Designing an antibody Fv against a NUDIX domain protein

The target was a NUDIX domain-containing protein from Pseudonocardiaceae: MNFQFAQKAVVIQDGALLMVRKSAEDPHNPNRWELPGGRMKSHESIDEHLCREIWEEVGLKVAPGRPLSIWSWTMNGGSGAVTVVAVARACDVLDGTITEDNRDEDDYLAESEWVPLDAVLGRDVIPSQEHVLREIVAASLLGASR

The starting Fv, numbered sequentially along its heavy (H:) and light (L:) chains, was: VH: QVQLQESGPGLVAPSQSLSITCTVSGFELKISSVNWVRQPPGKGLEWLGMIRSDGTTRYNSALKSRLSISKDNSKSQVFLKMNSLHTDDTARYYCARRDKDNKDYWGQGTTVTVSS VL: DIVLTQSPASLSASVGETVTITCRASGNAYFALAWYQQKQGKSPQLLVYYISSLADGVPSRFSGSGSGTQYSLKINSLQPDDFGSYYCQHRHNKDKTFGGGTKLEIK

The predicted pose of the binder on its target:
């Protein structure tokens, strides 16, 4: 049995959620929108991992906060199944501006965008994140004006 | 199983062009990037440039006007071309790749001497 | 482009000693700082990526640290196989820069 851990950042500013689009070359979810983040790869703490992923993908320095949602999915490969467990965490922006300049040379990401909360569910989102995104949007609209 | 191997001319005269081929195996160029790095004798490493999976390139800004990187995905080959050679371009030339899991792969390098 | 300045340029040490090599960046490198080892006549090998993550097969006596513009590679309990050259690297999508190198020689 193979398990992997992933973290996603929930960054909300001025009533908009930070999202990224998968590039057309992504083998699984081409052109679909998601929360920024990724799988934990090795010797990082969970805070270091999320900070690095967000800096790498969207160029922001963030303070990771409390978990907001947990979910999982299973991927099947030729050698067996991999279950990924993911946590979405609240993040505050500490510094930086949106840029794609820090990304890994082999990533499959296209533009990053601040998406108004009321427009998030109208995007073509990665199916495994649709439920999580619905929860985040509902909680954010109930929790106050921002 | 991942391998990269450089093949170049050995000796080249100044003002001419350098062409080096990197032949790869164990991964697919259509979904991977490859970097070029050189090392003059007794000196440090210098990044030259890269080609991404989609064929876009990035170059060392100091050398950009003289460099061209291209590839042939079906032949598993990446090409480095450098124009207007100087004796200072004498170096060992490497192709290298770091995959998304941060595993690092280098060729053994090929020495190019620029001399009359 | 970020410029990396390594110090010292060369270093002599005995087996069993602990040494530290530093890398100063002309601007904040954030997480994009790696360390390479190169033994004479061999290709470079990745030691550390993302400042402090050890590459596969690298002994735990190696450690990377730093933030902002100051970074270090520490080697505890030097072994004969550790002598060679060490390079820091800033890996940015637009540009990649190596430090000038540090040659570690046996005393």
């Amino acid at each position: 049995m193979n398990f992997q851990f992933a973290q996603k950042a929930v960054v909300i500013q001025d009533g908009a959620l930070l999202m990224v689009r998968k590039s057309a070359e992504d083998p699984h979810n081409p052109n679909r929108w998601e929360l920024p983040g990724g799988r934990m790869k090795s010797h990082e703490s969970i805070d270091e991992h999320l900070c690095r992923e967000i800096w790498e993908e969207v160029g922001l320095k963030v303070a990771p906060g409390r978990p907001l949602s947990i979910w999982s999915w299973t991927m099947n490969g030729g050698s067996g199944a991999v279950t990924v467990v993911a946590v979405a965490r609240a993040c505050d922006v500490l510094d930086g501006t949106i840029t794609e300049d820090n990304r890994d040379e082999d990533d499959y990401l296209a533009e990053s965008e601040w998406v108004p909360l009321d427009a998030v569910l109208g995007r073509d989102v990665i199916p495994s994140q649709e439920h999580v995104l619905r929860e985040i949007v509902a909680a954010s609209l109930l929790g106050a004006s921002r | 199983q991942v391998q990269l191997q450089e093949s170049g001319p050995g000796l080249v005269a100044p003002s001419q062009s350098l062409s080096i081929t990197c032949t790869v195996s164990g991964f697919e160029l259509k979904i991977s990037s490859v970097n070029w790095v050189r090392q003059p004798p007794g000196k440090g490493l210098e990044w030259l440039g890269m080609i991404r999976s989609d064929g876009t390139t990035r170059y060392n800004s100091a050398l950009k006007s003289r460099l061209s990187i291209s590839k042939d995905n079906s032949k598993s080959q990446v090409f480095l071309k450098m124009n207007s050679l100087h004796t200072d371009d004498t170096a060992r030339y490497y192709c290298a790749r770091r995959d998304k899991d941060n595993k690092d792969y280098w060729g053994q390098g090929t020495t190019v001497t620029v001399s009359s | 482009d970020i410029v990396l300045t390594q110090s010292p340029a060369s270093l002599s040490a005995s087996v069993g000693e602990t040494v530290t090599i530093t890398c100063r960046a002309s601007g904040n490198a954030y997480f994009a700082l790696a360390w390479y080892q190169q033994k004479q006549g061999k290709s470079p090998q990745l030691l550390v990526y993302y400042i402090s993550s050890l590459a596969d097969g690298v002994p735990s006596r190696f450690s990377g640290s730093g933030s902002g513009t100051q970074y270090s590679l520490k080697i505890n309990s030097l072994q004969p196989d550790d002598f060679g050259s060490y390079y820091c690297q800033h890996r940015h999508n637009k540009d990649k820069t190596f430090g000038g190198g540090t040659k570690l020689e046996i005393k």

Every structure and outcome here was predicted by a model, and none was tested experimentally.

Round 1. With H:D99N/L:F31L, predicted binding deteriorated relative to the starting design. L:Phe31, in CDR-L1, had packed against Cys51, Arg52 and Trp55 on a target helix (residues without a prefix are the target's). H:Asp99, in CDR-H3, had only grazed Asp106. The mutant could not be placed with confidence, so its contacts were unknown. Losing a flat ring beside tryptophan and arginine was a plausible cost, but the two mutations were not separated.

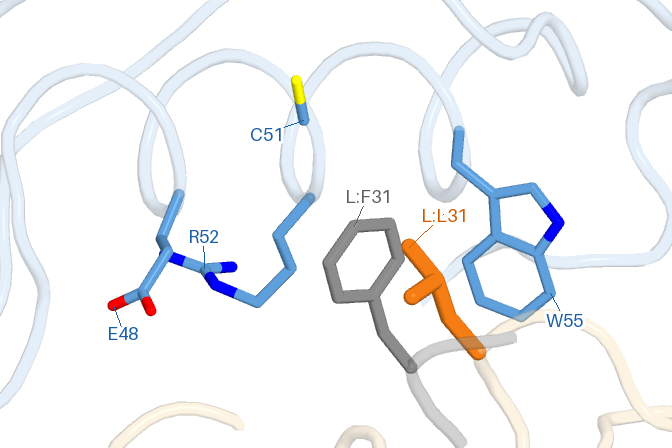
L:F31L with target Glu48, Cys51, Arg52 and Trp55, showing the old side chain in gray, the new one in orange and the target's residues in blue. Here and below, any dashes link polar atoms that lie close in one sampled model; the text counts only contacts that most of the models share.

Round 2. As for H:K100E/L:N93V, modelled binding suffered. H:Lys100 in CDR-H3 had hydrogen-bonded through its backbone to Lys41, and L:Asn93 in CDR-L3 had formed a backbone-to-backbone bond with Asp101. Such bonds can in principle survive a change of side chain, and with no reliable pose for the mutant, the cause stayed open.

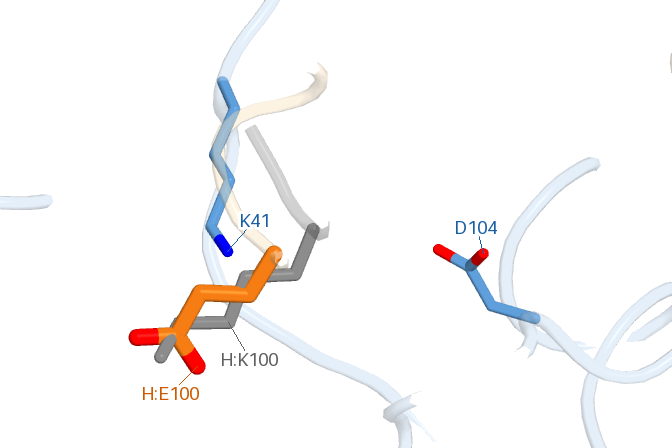
H:K100E with target Lys41 and Asp104.

Round 3. The mutation was L:S52K, and the predicted hold on the target was tighter. The serine, in CDR-L2, had made no lasting contact. The lysine formed a salt bridge with Glu48 on the helix, and nearby L:Tyr50 gained packing against Glu56. A long, positive side chain apparently reached an acid that serine could not. This became the best design so far.

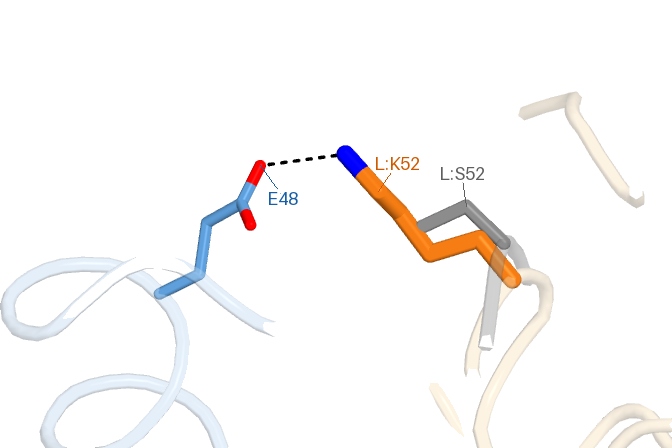
L:S52K with target Glu48.

Round 4. What happened with H:R98S/L:Y30I/L:S53E/L:K94R was that computed binding fell sharply. H:Arg98 had lightly touched Glu105 and Asp106, L:Tyr30 had packed on Trp55, and L:Lys94 on Asp101. L:Ser53 had rested against Ser42 and bonded to the backbone of His43. No trustworthy pose emerged. Removing a positive charge and adding a negative one may have suited this acidic surface poorly, but no single mutation could be blamed.

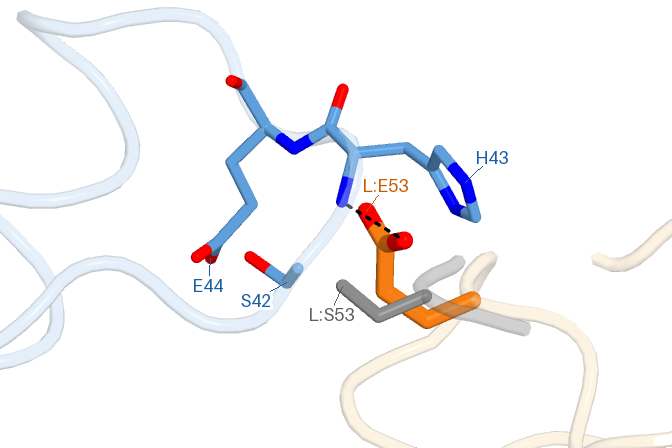
L:S53E with target Ser42, His43 and Glu44.

Round 5. For L:F31Q, predicted binding deteriorated against the best design so far. Where phenylalanine had covered Cys51, Arg52 and Trp55, glutamine packed only on Arg52. H:Lys100 picked up packing on Asp106, which did not make up the difference. A flexible, polar side chain seemed a poor substitute for a ring on this patch.

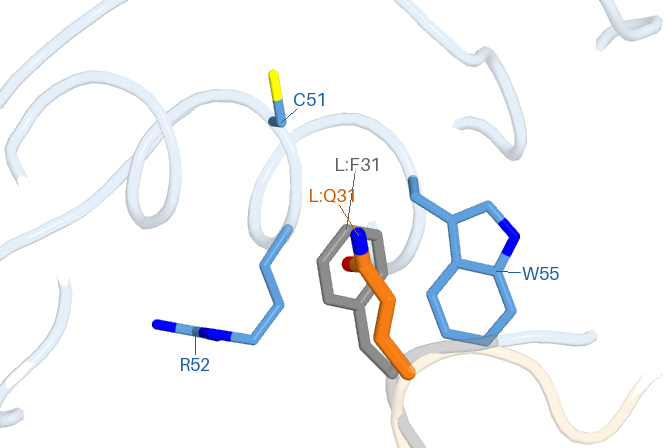
L:F31Q with target Cys51, Arg52 and Trp55.

Round 6. In the case of L:F31Y/L:A32S, modelled binding improved. Tyrosine kept a ring against Arg52 and Trp55, though the packing on Cys51 dropped away. L:Ser32 only brushed Trp55, where alanine had packed, and L:Asn93 lost its backbone bond to Asp101. The contacts did not explain the gain, and both mutations were carried forward together.

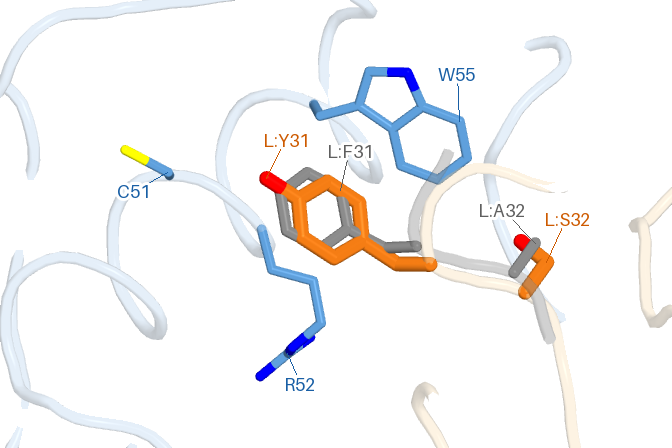
L:F31Y/L:A32S with target Cys51, Arg52 and Trp55.

Round 7. The mutations were H:S33N/L:Y30W/L:S53N/L:R91I, and the expected hold was far looser. H:Ser33, in CDR-H1, had packed on Glu105 and hydrogen-bonded to Asp106; asparagine bonded to the backbone of Asp104 instead. Isoleucine replaced the salt bridges from L:Arg91 to Asp104 and Glu105 with packing on Asp104. H:Asn35 and H:Met50 also lost Glu105, and H:Ile31 lost its bond to Tyr108. There were additions, with L:Trp30 reaching Lys61, L:Asn53 packing on Glu44 and L:Lys96 pairing with Asp104, but the disrupted network around Glu105 probably outweighed them.

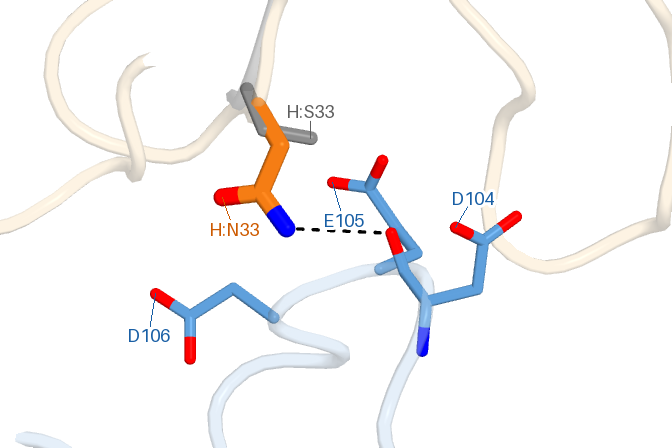
H:S33N with target Asp104, Glu105 and Asp106, the old binder laid onto the new pose.

Round 8. With L:Y31M, predicted binding went down. Tyrosine had packed on Arg52 and Trp55, whereas methionine hardly reached Trp55. L:Tyr50 lost its hydrogen bond to Glu56 and L:Leu54 its packing on His43, although H:Lys100 gained Asp106 and L:Tyr49 the backbone of Lys41. Taken with the glutamine result, this suggested that the position needed an aromatic ring, and that hydrophobicity alone was insufficient.

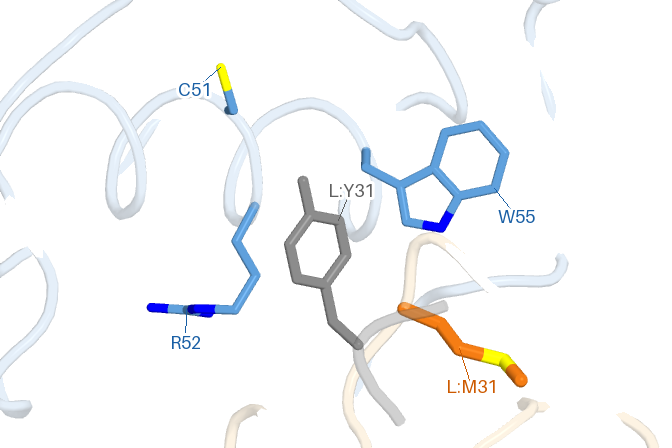
L:Y31M with target Cys51, Arg52 and Trp55.

Round 9. For H:K100Y/L:Y50Q/L:R91Y/L:H92T, computed binding deteriorated relative to the best design so far. L:Tyr50 had both packed on and hydrogen-bonded to Arg52 and Glu56; glutamine kept only the packing on Arg52. L:Tyr91 gave up the arginine's salt bridges to Asp104 and Glu105, and L:Thr92 lost the histidine's bond and packing at Asp101. H:Tyr100 removed a positive charge near Arg39 but lost packing on Tyr108. L:Asn93 gained Arg103, yet all the mutated positions were left less engaged, and any of them could have contributed.

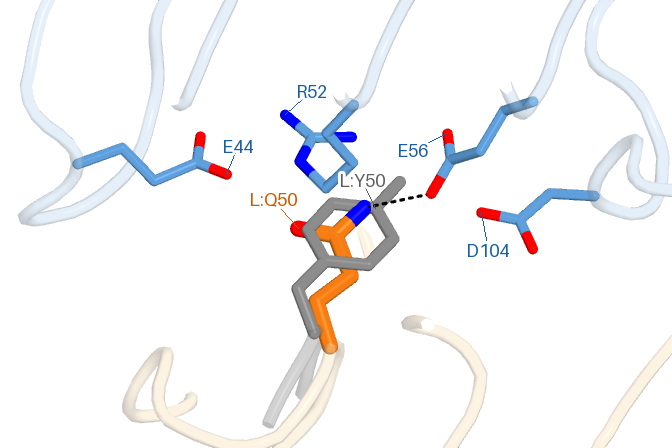
L:Y50Q with target Glu44, Arg52, Glu56 and Asp104.

Round 10. On H:I31T/H:K100E/L:Y30E/L:K94G, modelled binding was essentially unaffected. H:Thr31 and H:Glu100 made only glancing contacts where their predecessors had packed on Tyr108, and glycine removed the salt bridge from L:Lys94 to Asp101. L:Glu30 still packed on Trp55. Meanwhile, L:Arg91 traded its salt bridge with Glu105 for one with Glu56, and L:Asn93 regained its backbone bond to Asp101. Losses and gains may have cancelled, and the set was not kept.

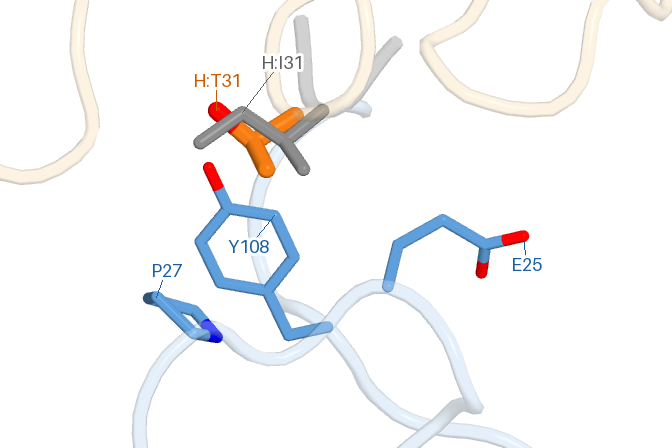
H:I31T with target Glu25, Pro27 and Tyr108.

Round 11. The mutations were H:S32D/L:Y30A, and the predicted hold was looser. H:Ser32 had only skimmed Asp106. Aspartate there hydrogen-bonded to Tyr108, but H:Arg97 lost its salt bridge with Asp106, perhaps disturbed by the added negative charge. L:Ala30 still packed on Trp55, with much less surface to offer than tyrosine. Either mutation could have been responsible.

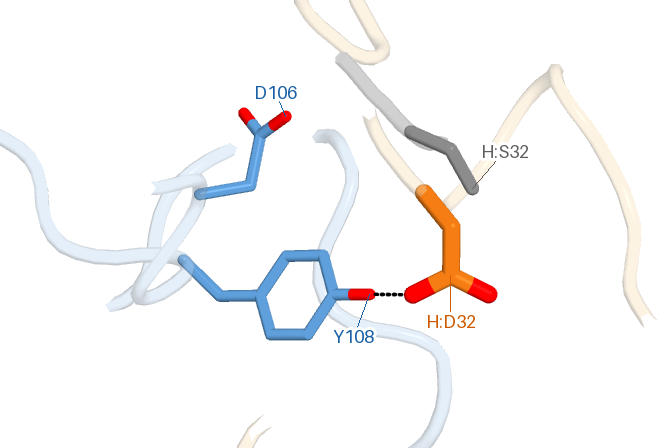
H:S32D with target Asp106 and Tyr108.

Round 12. What L:Y30D did to expected binding was lower it. Aspartate, like tyrosine, packed on Trp55, but L:Tyr50 lost its hydrogen bond to Glu56, while L:Tyr49 gained one to the backbone of Lys41. A short, charged side chain was probably a poorer partner for the tryptophan. Charge alone was a doubtful explanation, since the longer glutamate had been tolerated alongside other mutations in round 10.

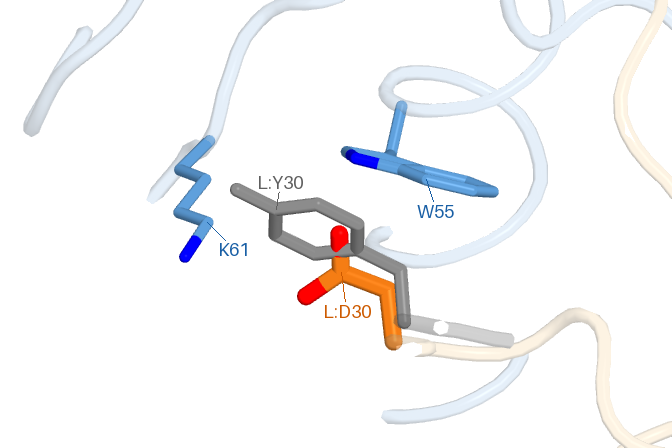
L:Y30D with target Trp55 and Lys61.

Round 13. With H:D54E, predicted binding remained about level with the best design so far. Both acids, in CDR-H2, made only marginal contact with Glu25. Lengthening the side chain changed neither its charge nor its contacts, and the aspartate stayed.

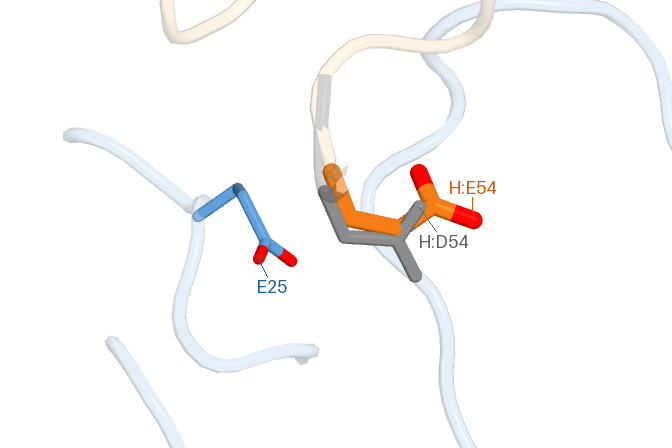
H:D54E with target Glu25.

Round 14. As for H:I31T/H:N102F/L:H92R/L:N93L, computed binding improved. H:Phe102, in CDR-H3, packed on Lys41, where asparagine had found no steady partner. L:Arg92 bonded to and packed on target Asn102, replacing the histidine's contacts with Asp101. L:Leu93 went beyond the asparagine's faint contacts, packing on Arg103 and Glu105 and forming backbone bonds with Asp101 and Arg103. L:Lys94 added a backbone bond to Asp101. H:Thr31 kept the backbone bond to Tyr108 without the isoleucine's packing, and H:Asp54 now packed on Glu25. The closer pairing of CDR-L3 with the target loop was a likely contributor, though no mutation was isolated. All four were carried forward.

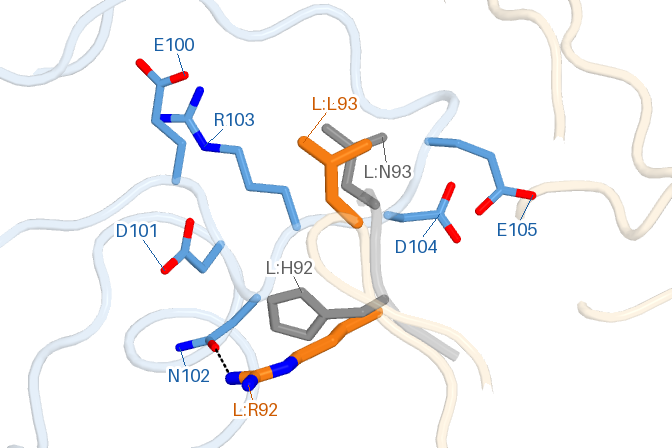
L:N93L/L:H92R with target Glu100, Asp101, Asn102, Arg103, Asp104 and Glu105.

Round 15. The mutations were H:R97H/L:R92N, and the modelled hold was looser. Histidine, shorter than arginine and mostly uncharged, lost the salt bridge to Asp106. L:Asn92 packed on target Asn102 without the hydrogen bond. L:Leu93 gained packing on Asp104, but both it and L:Lys94 lost their backbone bonds to Asp101. Either arginine, or both, may have been helping to secure this acidic loop.

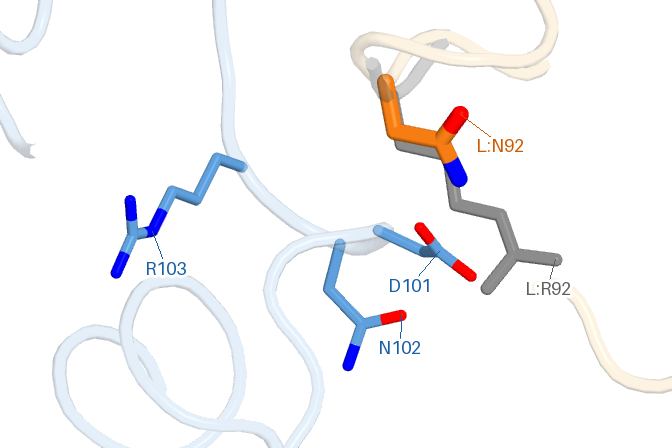
L:R92N with target Asp101, Asn102 and Arg103.

The best design overall came from round 14 and carried H:I31T/H:N102F/L:F31Y/L:A32S/L:S52K/L:H92R/L:N93L. It was predicted to bind far better than the start, with a confidently modelled interface: VH: QVQLQESGPGLVAPSQSLSITCTVSGFELKTSSVNWVRQPPGKGLEWLGMIRSDGTTRYNSALKSRLSISKDNSKSQVFLKMNSLHTDDTARYYCARRDKDFKDYWGQGTTVTVSS VL: DIVLTQSPASLSASVGETVTITCRASGNAYYSLAWYQQKQGKSPQLLVYYIKSLADGVPSRFSGSGSGTQYSLKINSLQPDDFGSYYCQHRRLKDKTFGGGTKLEIK

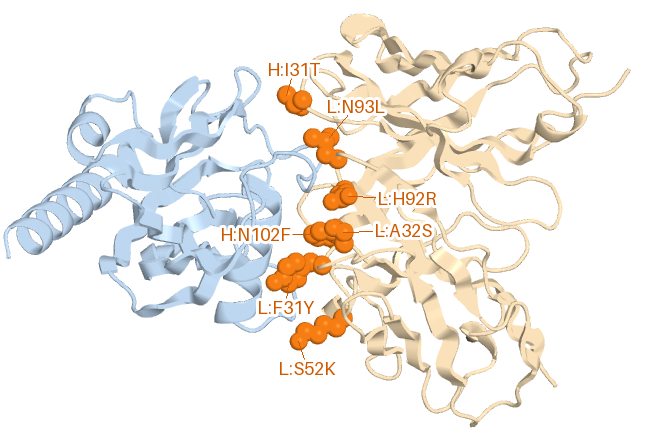
The whole final complex, with the target in pale blue, the binder in pale orange and side chains that differ from the start as orange spheres.

What did this target want? On its acidic loop, the predictions favored positive and hydrogen-bonding partners. L:Arg91, L:Lys96 and H:Asn35 held Glu105, with H:Met50 packed alongside, while H:Arg97 and the small H:Ser33 held Asp106. L:Arg92 met target Asn102, and L:Leu93 and L:Lys94 paired backbones with the loop.

On the helix, they favored aromatic rings: L:Tyr30 on Trp55, L:Tyr31 across Cys51, Arg52 and Trp55, and L:Tyr50 on Arg52 and Glu56. A lysine at L:52, reaching Glu48, was the one gain traceable to a single mutation. Between these patches, L:Tyr49, L:Ser53, L:Leu54, H:Lys100 and H:Phe102 met the stretch from Lys41 to His43 through packing and backbone hydrogen bonds.

The predictions most directly argued against giving up the ring at L:31 or placing aspartate at L:30. Less certainly, because those mutations came in groups, they argued against enlarging H:Ser33, replacing L:Tyr50 or removing the arginines that faced the acidic loop.